A nanobody against a bacterial FeoA-like domain

The surface covered by this nanobody runs from a helix bearing methionines and acidic side chains, across a largely nonpolar loop, to a glutamate and a tyrosine on nearby strands. It belongs to a bacterial ferrous iron transporter FeoA-like domain-containing protein. All structures and binding outcomes described here were computed, and none was measured.

Target sequence: MKRLSEIKIGKTVVIHSFEKDEIFIKLMEMGCIPGEKVKVEQIAPLGDPISISVSGYNLSLRINEAEKILVEEI

Starting nanobody: EVQLVESGGGVVQPGGSLRLSCAASGFTLSDYIMYWYRQAAGIERELIATISRSGEPVYVDSVKGRFTISRDNSENTMYLQMNSLRAEDTGLYYCARLDTSNYLSHYWGQGTLVTVSS

Predicted structure:
Amino acid sequence: MKRLSEIKIGKTVVIHSFEKDEIFIKLMEMGCIPGEKVKVEQIAPLGDPISISVSGYNLSLRINEAEKILVEEI
Amino acid sequence: EVQLVESGGGVVQPGGSLRLSCAASGFTLSDYIMYWYRQAAGIERELIATISRSGEPVYVDSVKGRFTISRDNSENTMYLQMNSLRAEDTGLYYCARLDTSNYLSHYWGQGTLVTVSS
């Protein structure tokens, strides 16, 4: 099981769980919840932030947020 | 036209149970992430449970173990089974559908009132 921060551009993964952190309530309201697919769309030149697509839209995550999201590769 | 209609609210004693329904029309319920929220008087609406398109539920700590989200795709209806109800569960309960087209807004139902009192 990998962290979202380790996933390469163009890969689609499934969200498995979050490491404990109350800030993920906002992410869940935006559709970043266990069982949903996420695709890594872009990684900024300095490696942070990353752009992902989830639930029909794109959002940007800081790498320290992505580190706390556990995913399963498809 | 997207429409969500909640029902099943009522008055119940502490420790009691209620089942809320969210009847969806204008879309296929399992194609979207669905949410349950509640709002107590004087407080902002709070997320309490969500279910992914694959059917995986997530609960906030305050309801975990007491509430169960489910859906019946043949009826295009989502449910919230609420057990071991407490006074702090009193509030207006809304179902919501994710809408990513307009700054992460949701489609909302009208709400159903749950009152837990002795």

Numbering is sequential along each chain and follows no antibody scheme. In the starting model, CDR1 and nearby framework residues met the end of the target helix, CDR2 lay along the loop leading to target Glu36, and CDR3 reached target Met30. Each trial was compared with the reference, meaning the best design up to that point.

Trial 1 put tyrosine in place of Glu56 in CDR2, and predicted binding was about the same. The glutamate had rested against target Pro34 and Gly35, whereas the tyrosine met only Pro34. Trading the charge for a large ring brought no evident benefit, and the starting design remained the reference.

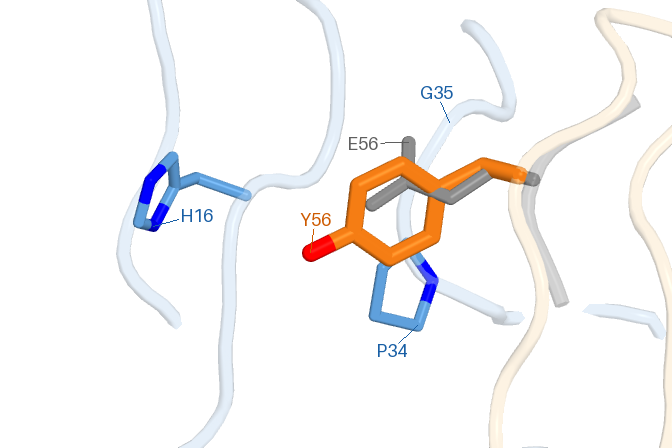
Tyrosine (orange) in place of binder Glu56 (gray), with target His16, Pro34 and Gly35 in blue. These views use one predicted model apiece and draw its polar contacts as dashes; the discussion ignores those that don't recur across predictions.

Trial 2, histidine in place of the binder's Ile33 in CDR1, was predicted to diminish binding greatly. The isoleucine had fitted against the target's Gly31, Ile33 and Glu36. The variant could not be placed reliably on the target, so its contacts are unknown, but a flat, polar ring may be a poor match for this patch.

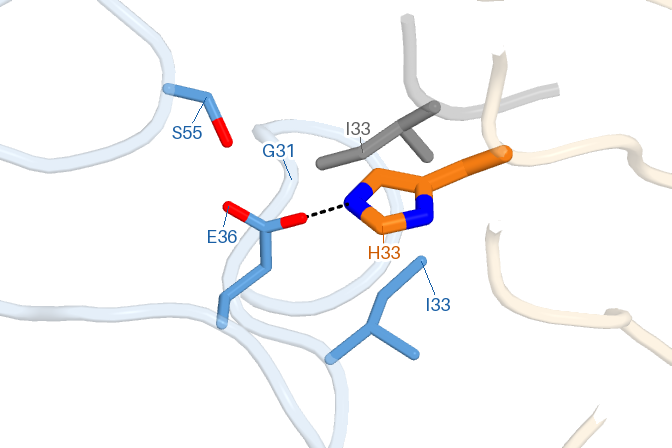
Histidine in place of binder Ile33, shown with target Gly31, Ile33, Glu36 and Ser55.

In trial 3, asparagine in place of Thr100 in CDR3 left the modelled interaction essentially unchanged. Both side chains only grazed target Ser55 and Tyr57, so exchanging one small polar residue for another probably had little to disturb.

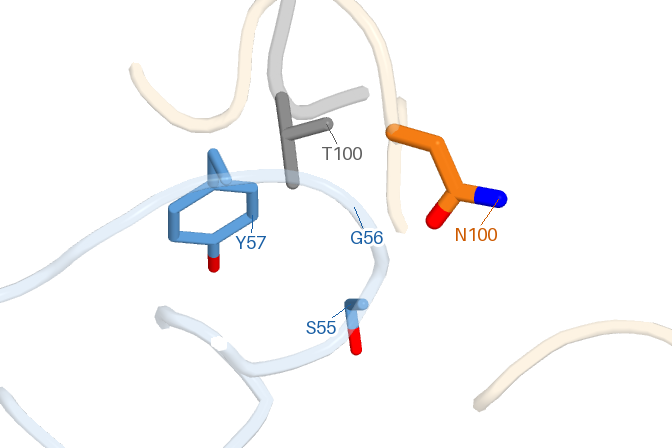
Asparagine in place of binder Thr100, with target Ser55, Gly56 and Tyr57.

Trial 4 placed leucine in place of Tyr35 in CDR1 and was computed to be roughly neutral. The tyrosine had lain against target Met28 and Glu29 and hydrogen-bonded to their backbone and that of Gly31. Leucine, which has no hydroxyl, merely brushed Met28 and Glu29. Meanwhile binder Thr50 shifted from target Ile33 to Met28, and binder Val60 gained contact with target Ile25 and Met28. This new packing may have offset the lost bonds.

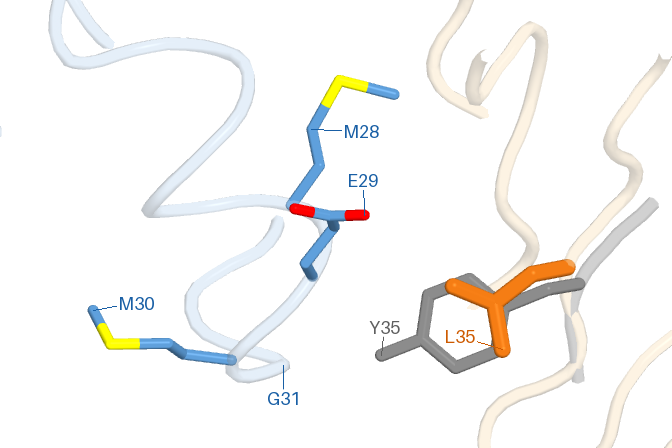
Leucine in place of binder Tyr35, beside target Met28, Glu29, Met30 and Gly31.

With asparagine in place of Arg53 in CDR2, trial 5 gave weaker predicted binding. Asparagine still touched target Glu36 and kept the hydrogen bond from its own backbone to that residue, but the arginine's salt bridge was gone. The charge pairing therefore seems to have been what the arginine added.

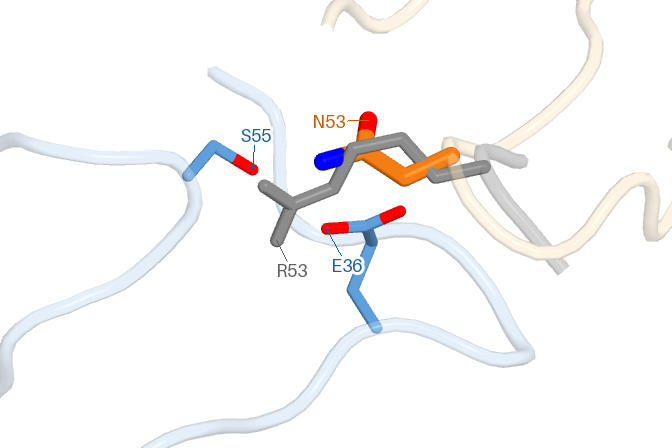
Asparagine in place of binder Arg53, with target Glu36 and Ser55.

Trial 6 put valine in place of binder Glu56 and was predicted to boost binding. Valine touched the same target residues as glutamate, Pro34 and Gly35. Since tyrosine had also removed the charge without helping, the likely advantage was a compact nonpolar side chain that could sit against both loop residues. This variant became the reference, and Val56 was carried forward.

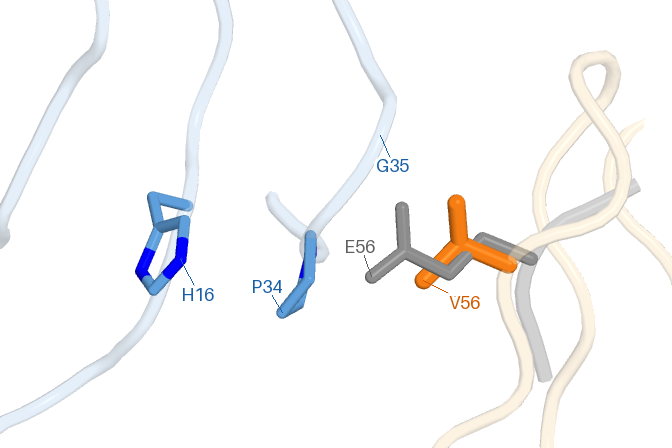
Valine in place of binder Glu56, near target His16, Pro34 and Gly35.

Glycine in place of Tyr103 in CDR3, in trial 7, made little difference to predicted binding. The ring had leaned on target Met30 and Tyr57, while glycine made no lasting contact. That packing apparently contributed little overall.

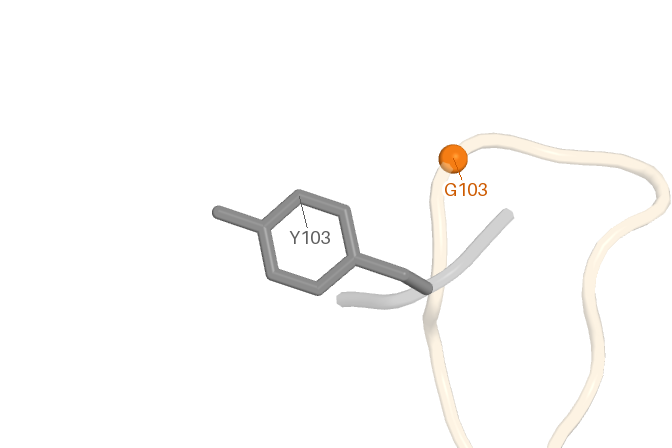
Glycine in place of binder Tyr103, with the old binder overlaid on the new pose and no target residue near enough to draw.

In trial 8, threonine in place of Leu98 in CDR3 made the modelled interaction weaker. Leucine had made a hydrophobic contact with target Met30 that the shorter, more polar threonine did not maintain. Binder Tyr35 also lost its packing against target Met28 and its bond to the Gly31 backbone, suggesting that Leu98 helped seat the binder on the end of the helix.

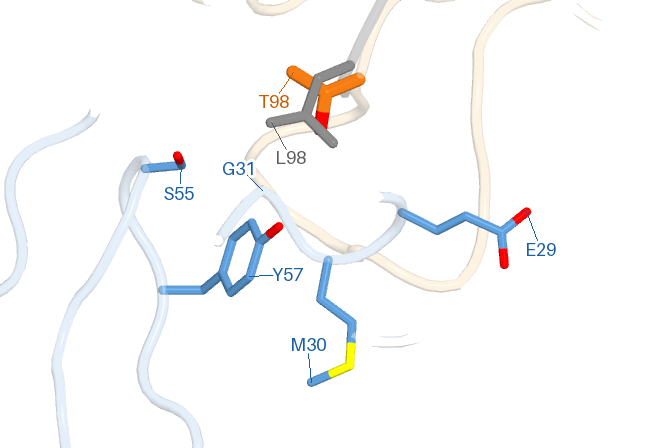
Threonine in place of binder Leu98, with target Glu29, Met30, Gly31, Ser55 and Tyr57.

Trial 9, with tryptophan in place of Thr50 in CDR2, was expected to give a much weaker binder. Threonine had sat against target Ile33, and no trustworthy arrangement of the complex emerged with tryptophan. The indole was plausibly too large for a position so central to the interface.

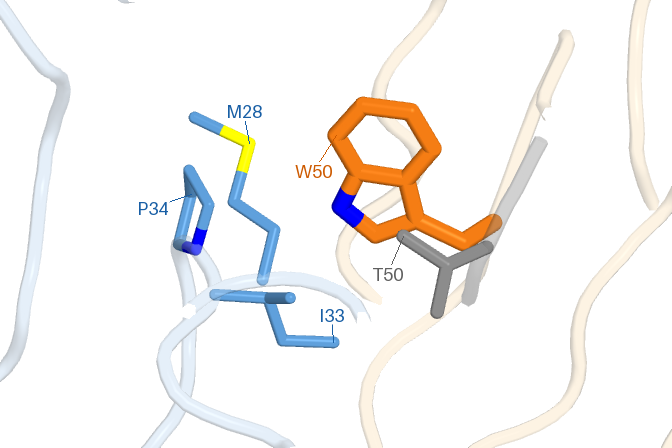
Tryptophan in place of binder Thr50, shown with target Met28, Ile33 and Pro34.

Trial 10 introduced methionine in place of binder Tyr103, and predicted binding held level. Methionine kept the contact with target Tyr57 and gave up the one with Met30. Like the glycine result, this pointed to a tolerant position.

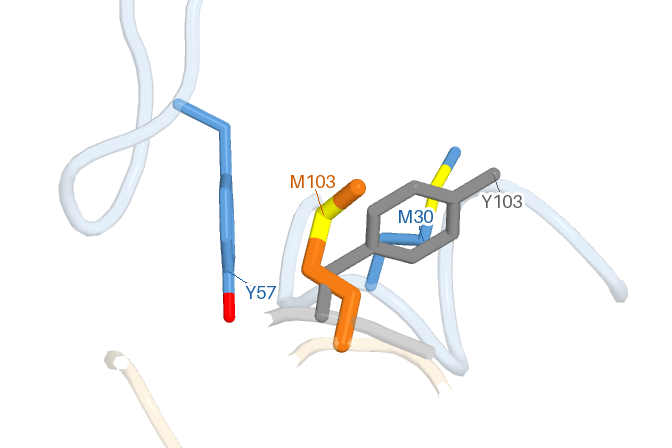
Methionine in place of binder Tyr103, beside target Met30 and Tyr57.

Trial 11 combined arginine in place of binder Tyr35 with tyrosine in place of Asn102 in CDR3, a pair computed to be unfavorable. Arginine kept the bonds to the backbone of target Met28 and Glu29, but lost the one to Gly31 and the packing against Met28. Binder Tyr37 lost its hydrogen bond and packing with target Glu29, and binder Leu98 left Met30. New contacts from binder Leu47, Ser52 and Val58 to target Glu29, Pro34 and Phe24, respectively, evidently did not compensate. Position 102 had no stable contact in either form, which makes arginine the likelier cause, although neither swap was tested alone.

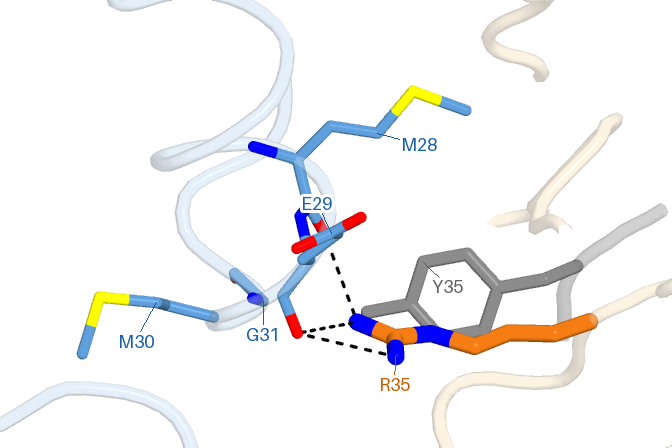
Arginine in place of binder Tyr35, with target Met28, Glu29, Met30 and Gly31.

In trial 12, leucine in place of binder Ile33 was predicted to diminish binding. Leucine retained the contacts with target Gly31, Ile33 and Glu36 and added Ser55. Around it, binder Tyr35 gained contact with target Ile33 but lost its bond to Gly31, and binder Ser52 parted from target Ile33. Leucine and isoleucine differ only in branching, so shape appears to matter here as well as hydrophobicity.

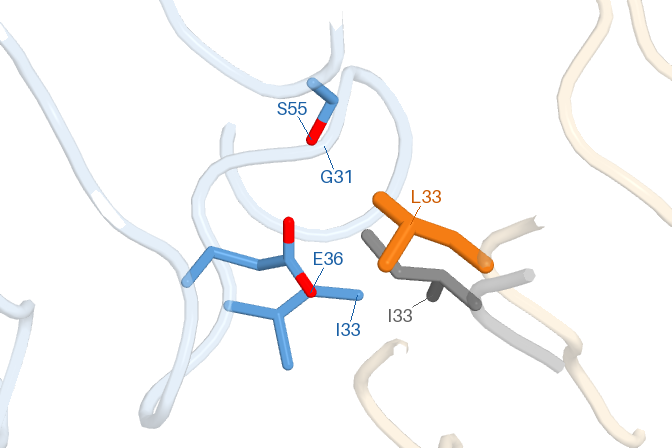
Leucine in place of binder Ile33, near target Gly31, Ile33, Glu36 and Ser55.

Trial 13 paired isoleucine in place of Val58 in CDR2 with threonine in place of binder Tyr103, and the modelled interaction got weaker. In this reference Val58 touched only target Pro34, and isoleucine reached target Met28 and Ile33 as well. Thr103 stayed against target Tyr57, but both it and binder Leu98 were out of contact with Met30. Uncovering that methionine may have been the cost, though the effect cannot be assigned to either swap.

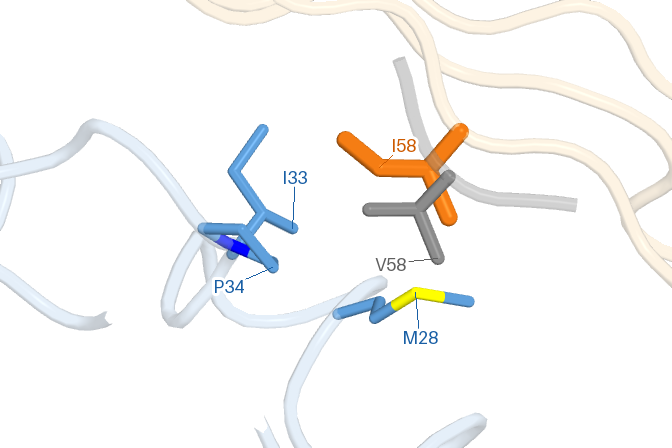
Isoleucine in place of binder Val58, with target Met28, Ile33 and Pro34.

Leucine in place of binder Thr50, in trial 14, was computed to be strongly unfavorable. Leucine kept the contact with target Ile33 and added Met28, but binder Ser52 came away from target Gly35, binder Val56 from Pro34, and binder Tyr35 lost its bond to Gly31. Together with the tryptophan result, this suggests that bulk at position 50 pushes its neighbors off the target loop.

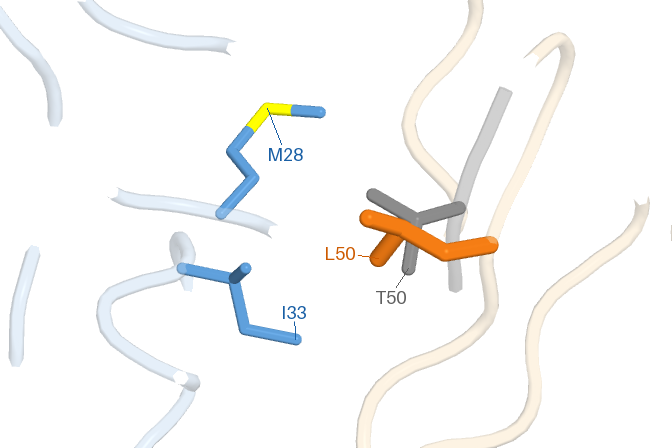
Leucine in place of binder Thr50, beside target Met28 and Ile33.

Trial 15 put tryptophan in place of Asn102 and methionine in place of Tyr103, both in CDR3, with no appreciable change in predicted binding. Neither new side chain settled on the target. The tyrosine's contacts with target Met30 and Tyr57 disappeared, while binder Leu104 picked up Met30.

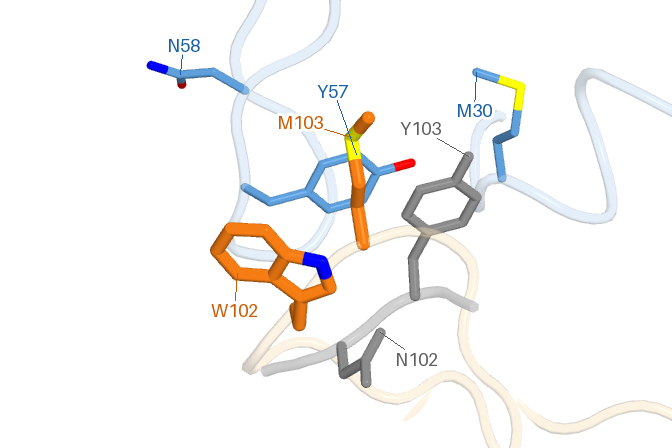
Tryptophan in place of binder Asn102 and methionine in place of Tyr103, with target Met30, Tyr57 and Asn58.

In trial 16, proline in place of Leu104 in CDR3 made the modelled interaction stronger. Leucine had held no consistent contact in the reference, whereas proline lay against target Met30 and Tyr57. Binder Thr100 gained a hydrogen bond to the backbone of target Ser55 and packed against Tyr57, which binder Tyr103 released. Framework Leu47 also met target Glu29. Proline restricts the backbone and may have held CDR3 in a shape suited to this patch. The new reference carried Val56 and Pro104.

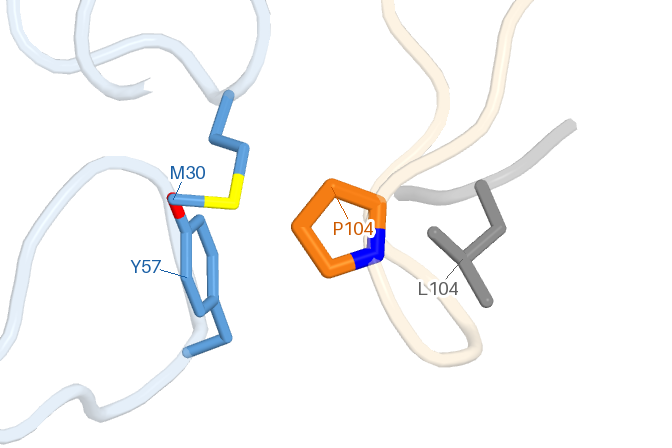
Proline in place of binder Leu104, with target Met30 and Tyr57 and the old binder overlaid on the new pose.

Trial 17, with tryptophan in place of binder Val58 and glutamine in place of binder Tyr103, was expected to give a stronger binder. Where valine had touched only target Pro34, tryptophan also spanned Asp21, Ile25 and Met28 on the helix and hydrogen-bonded to Asp21. An indole suits such a site, offering a broad nonpolar face and an NH donor. The gain came despite the loss of a salt bridge from binder Lys64 to target Asp21, and of binder Leu47's packing and binder His106's hydrogen bond at target Glu29. Position 103 had no persistent contact before or after, so tryptophan is the more plausible source, but it was not tested alone. Both swaps entered the reference.

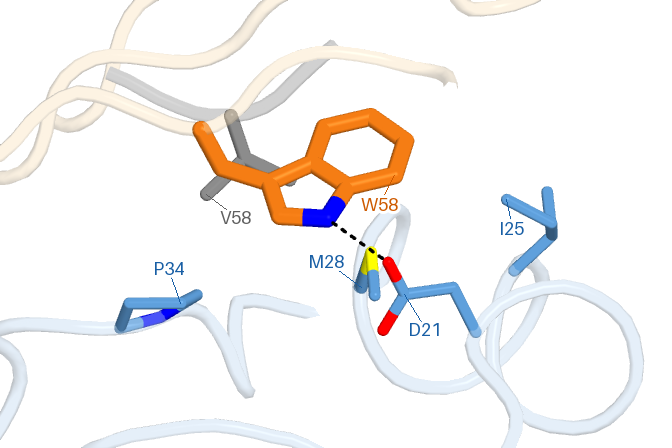
Tryptophan in place of binder Val58, with target Asp21, Ile25, Met28 and Pro34.

Trial 18 put lysine in place of binder Ile33 and isoleucine in place of Ser52 in CDR2, and predicted binding was far weaker. The original pair had together covered the target's Gly31, Ile33, Gly35 and Glu36. The variant's placement was too uncertain to read contacts from. A buried charge at 33, crowding at 52, or both could have been responsible, and neither swap was kept.

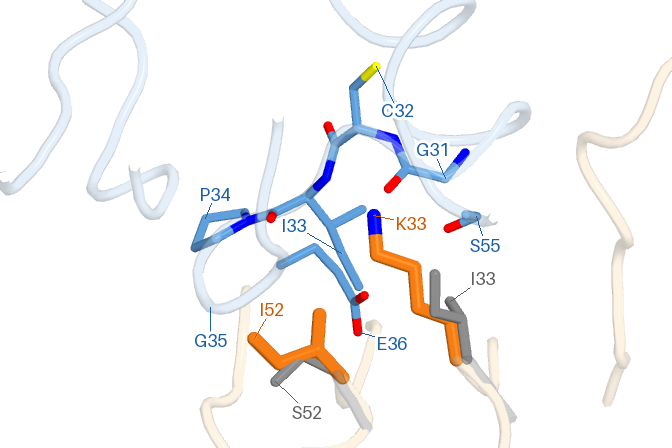
Lysine in place of binder Ile33 and isoleucine in place of Ser52, overlaid on the earlier design's pose, with target Gly31 through Glu36 and Ser55.

The best design overall was that of trial 17, which differed from the start by Val56, Trp58, Gln103 and Pro104. Its interface was modelled with confidence, and its predicted binding was far stronger than that of the starting nanobody.

Final nanobody: EVQLVESGGGVVQPGGSLRLSCAASGFTLSDYIMYWYRQAAGIERELIATISRSGVPWYVDSVKGRFTISRDNSENTMYLQMNSLRAEDTGLYYCARLDTSNQPSHYWGQGTLVTVSS

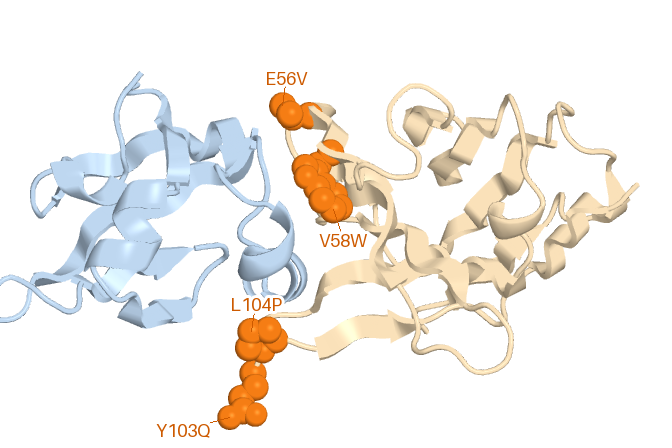
The whole final complex, with the target pale blue, the binder pale orange and the side chains that differ from the start as orange spheres.

For this target, the predictions favored a close fit over the stretch from Gly31 to Glu36. On the binder, that meant isoleucine at 33, a small residue such as threonine at 50, a compact nonpolar valine at 56, and arginine at 53 to pair with target Glu36. On either side they favored hydrophobic cover, with Leu98 on target Met30, Pro104 on Met30 and Tyr57, and probably tryptophan at 58 reaching along the helix to Asp21. Binder Tyr35 and Tyr37 supplied hydrogen bonds around target Glu29, although leucine was tolerated at 35. Binder positions 102 and 103 showed no clear preference.

The predictions argued most strongly against bulk at binder position 50 and against histidine at 33 or the pairing of Lys33 with Ile52. They also disfavored leucine at 33, removing the charge at 53, a short polar residue at 98 and possibly arginine at 35. A side chain that touched more of the target tended not to improve predicted binding when its neighbors lost their hold on the central loop or on target Met30.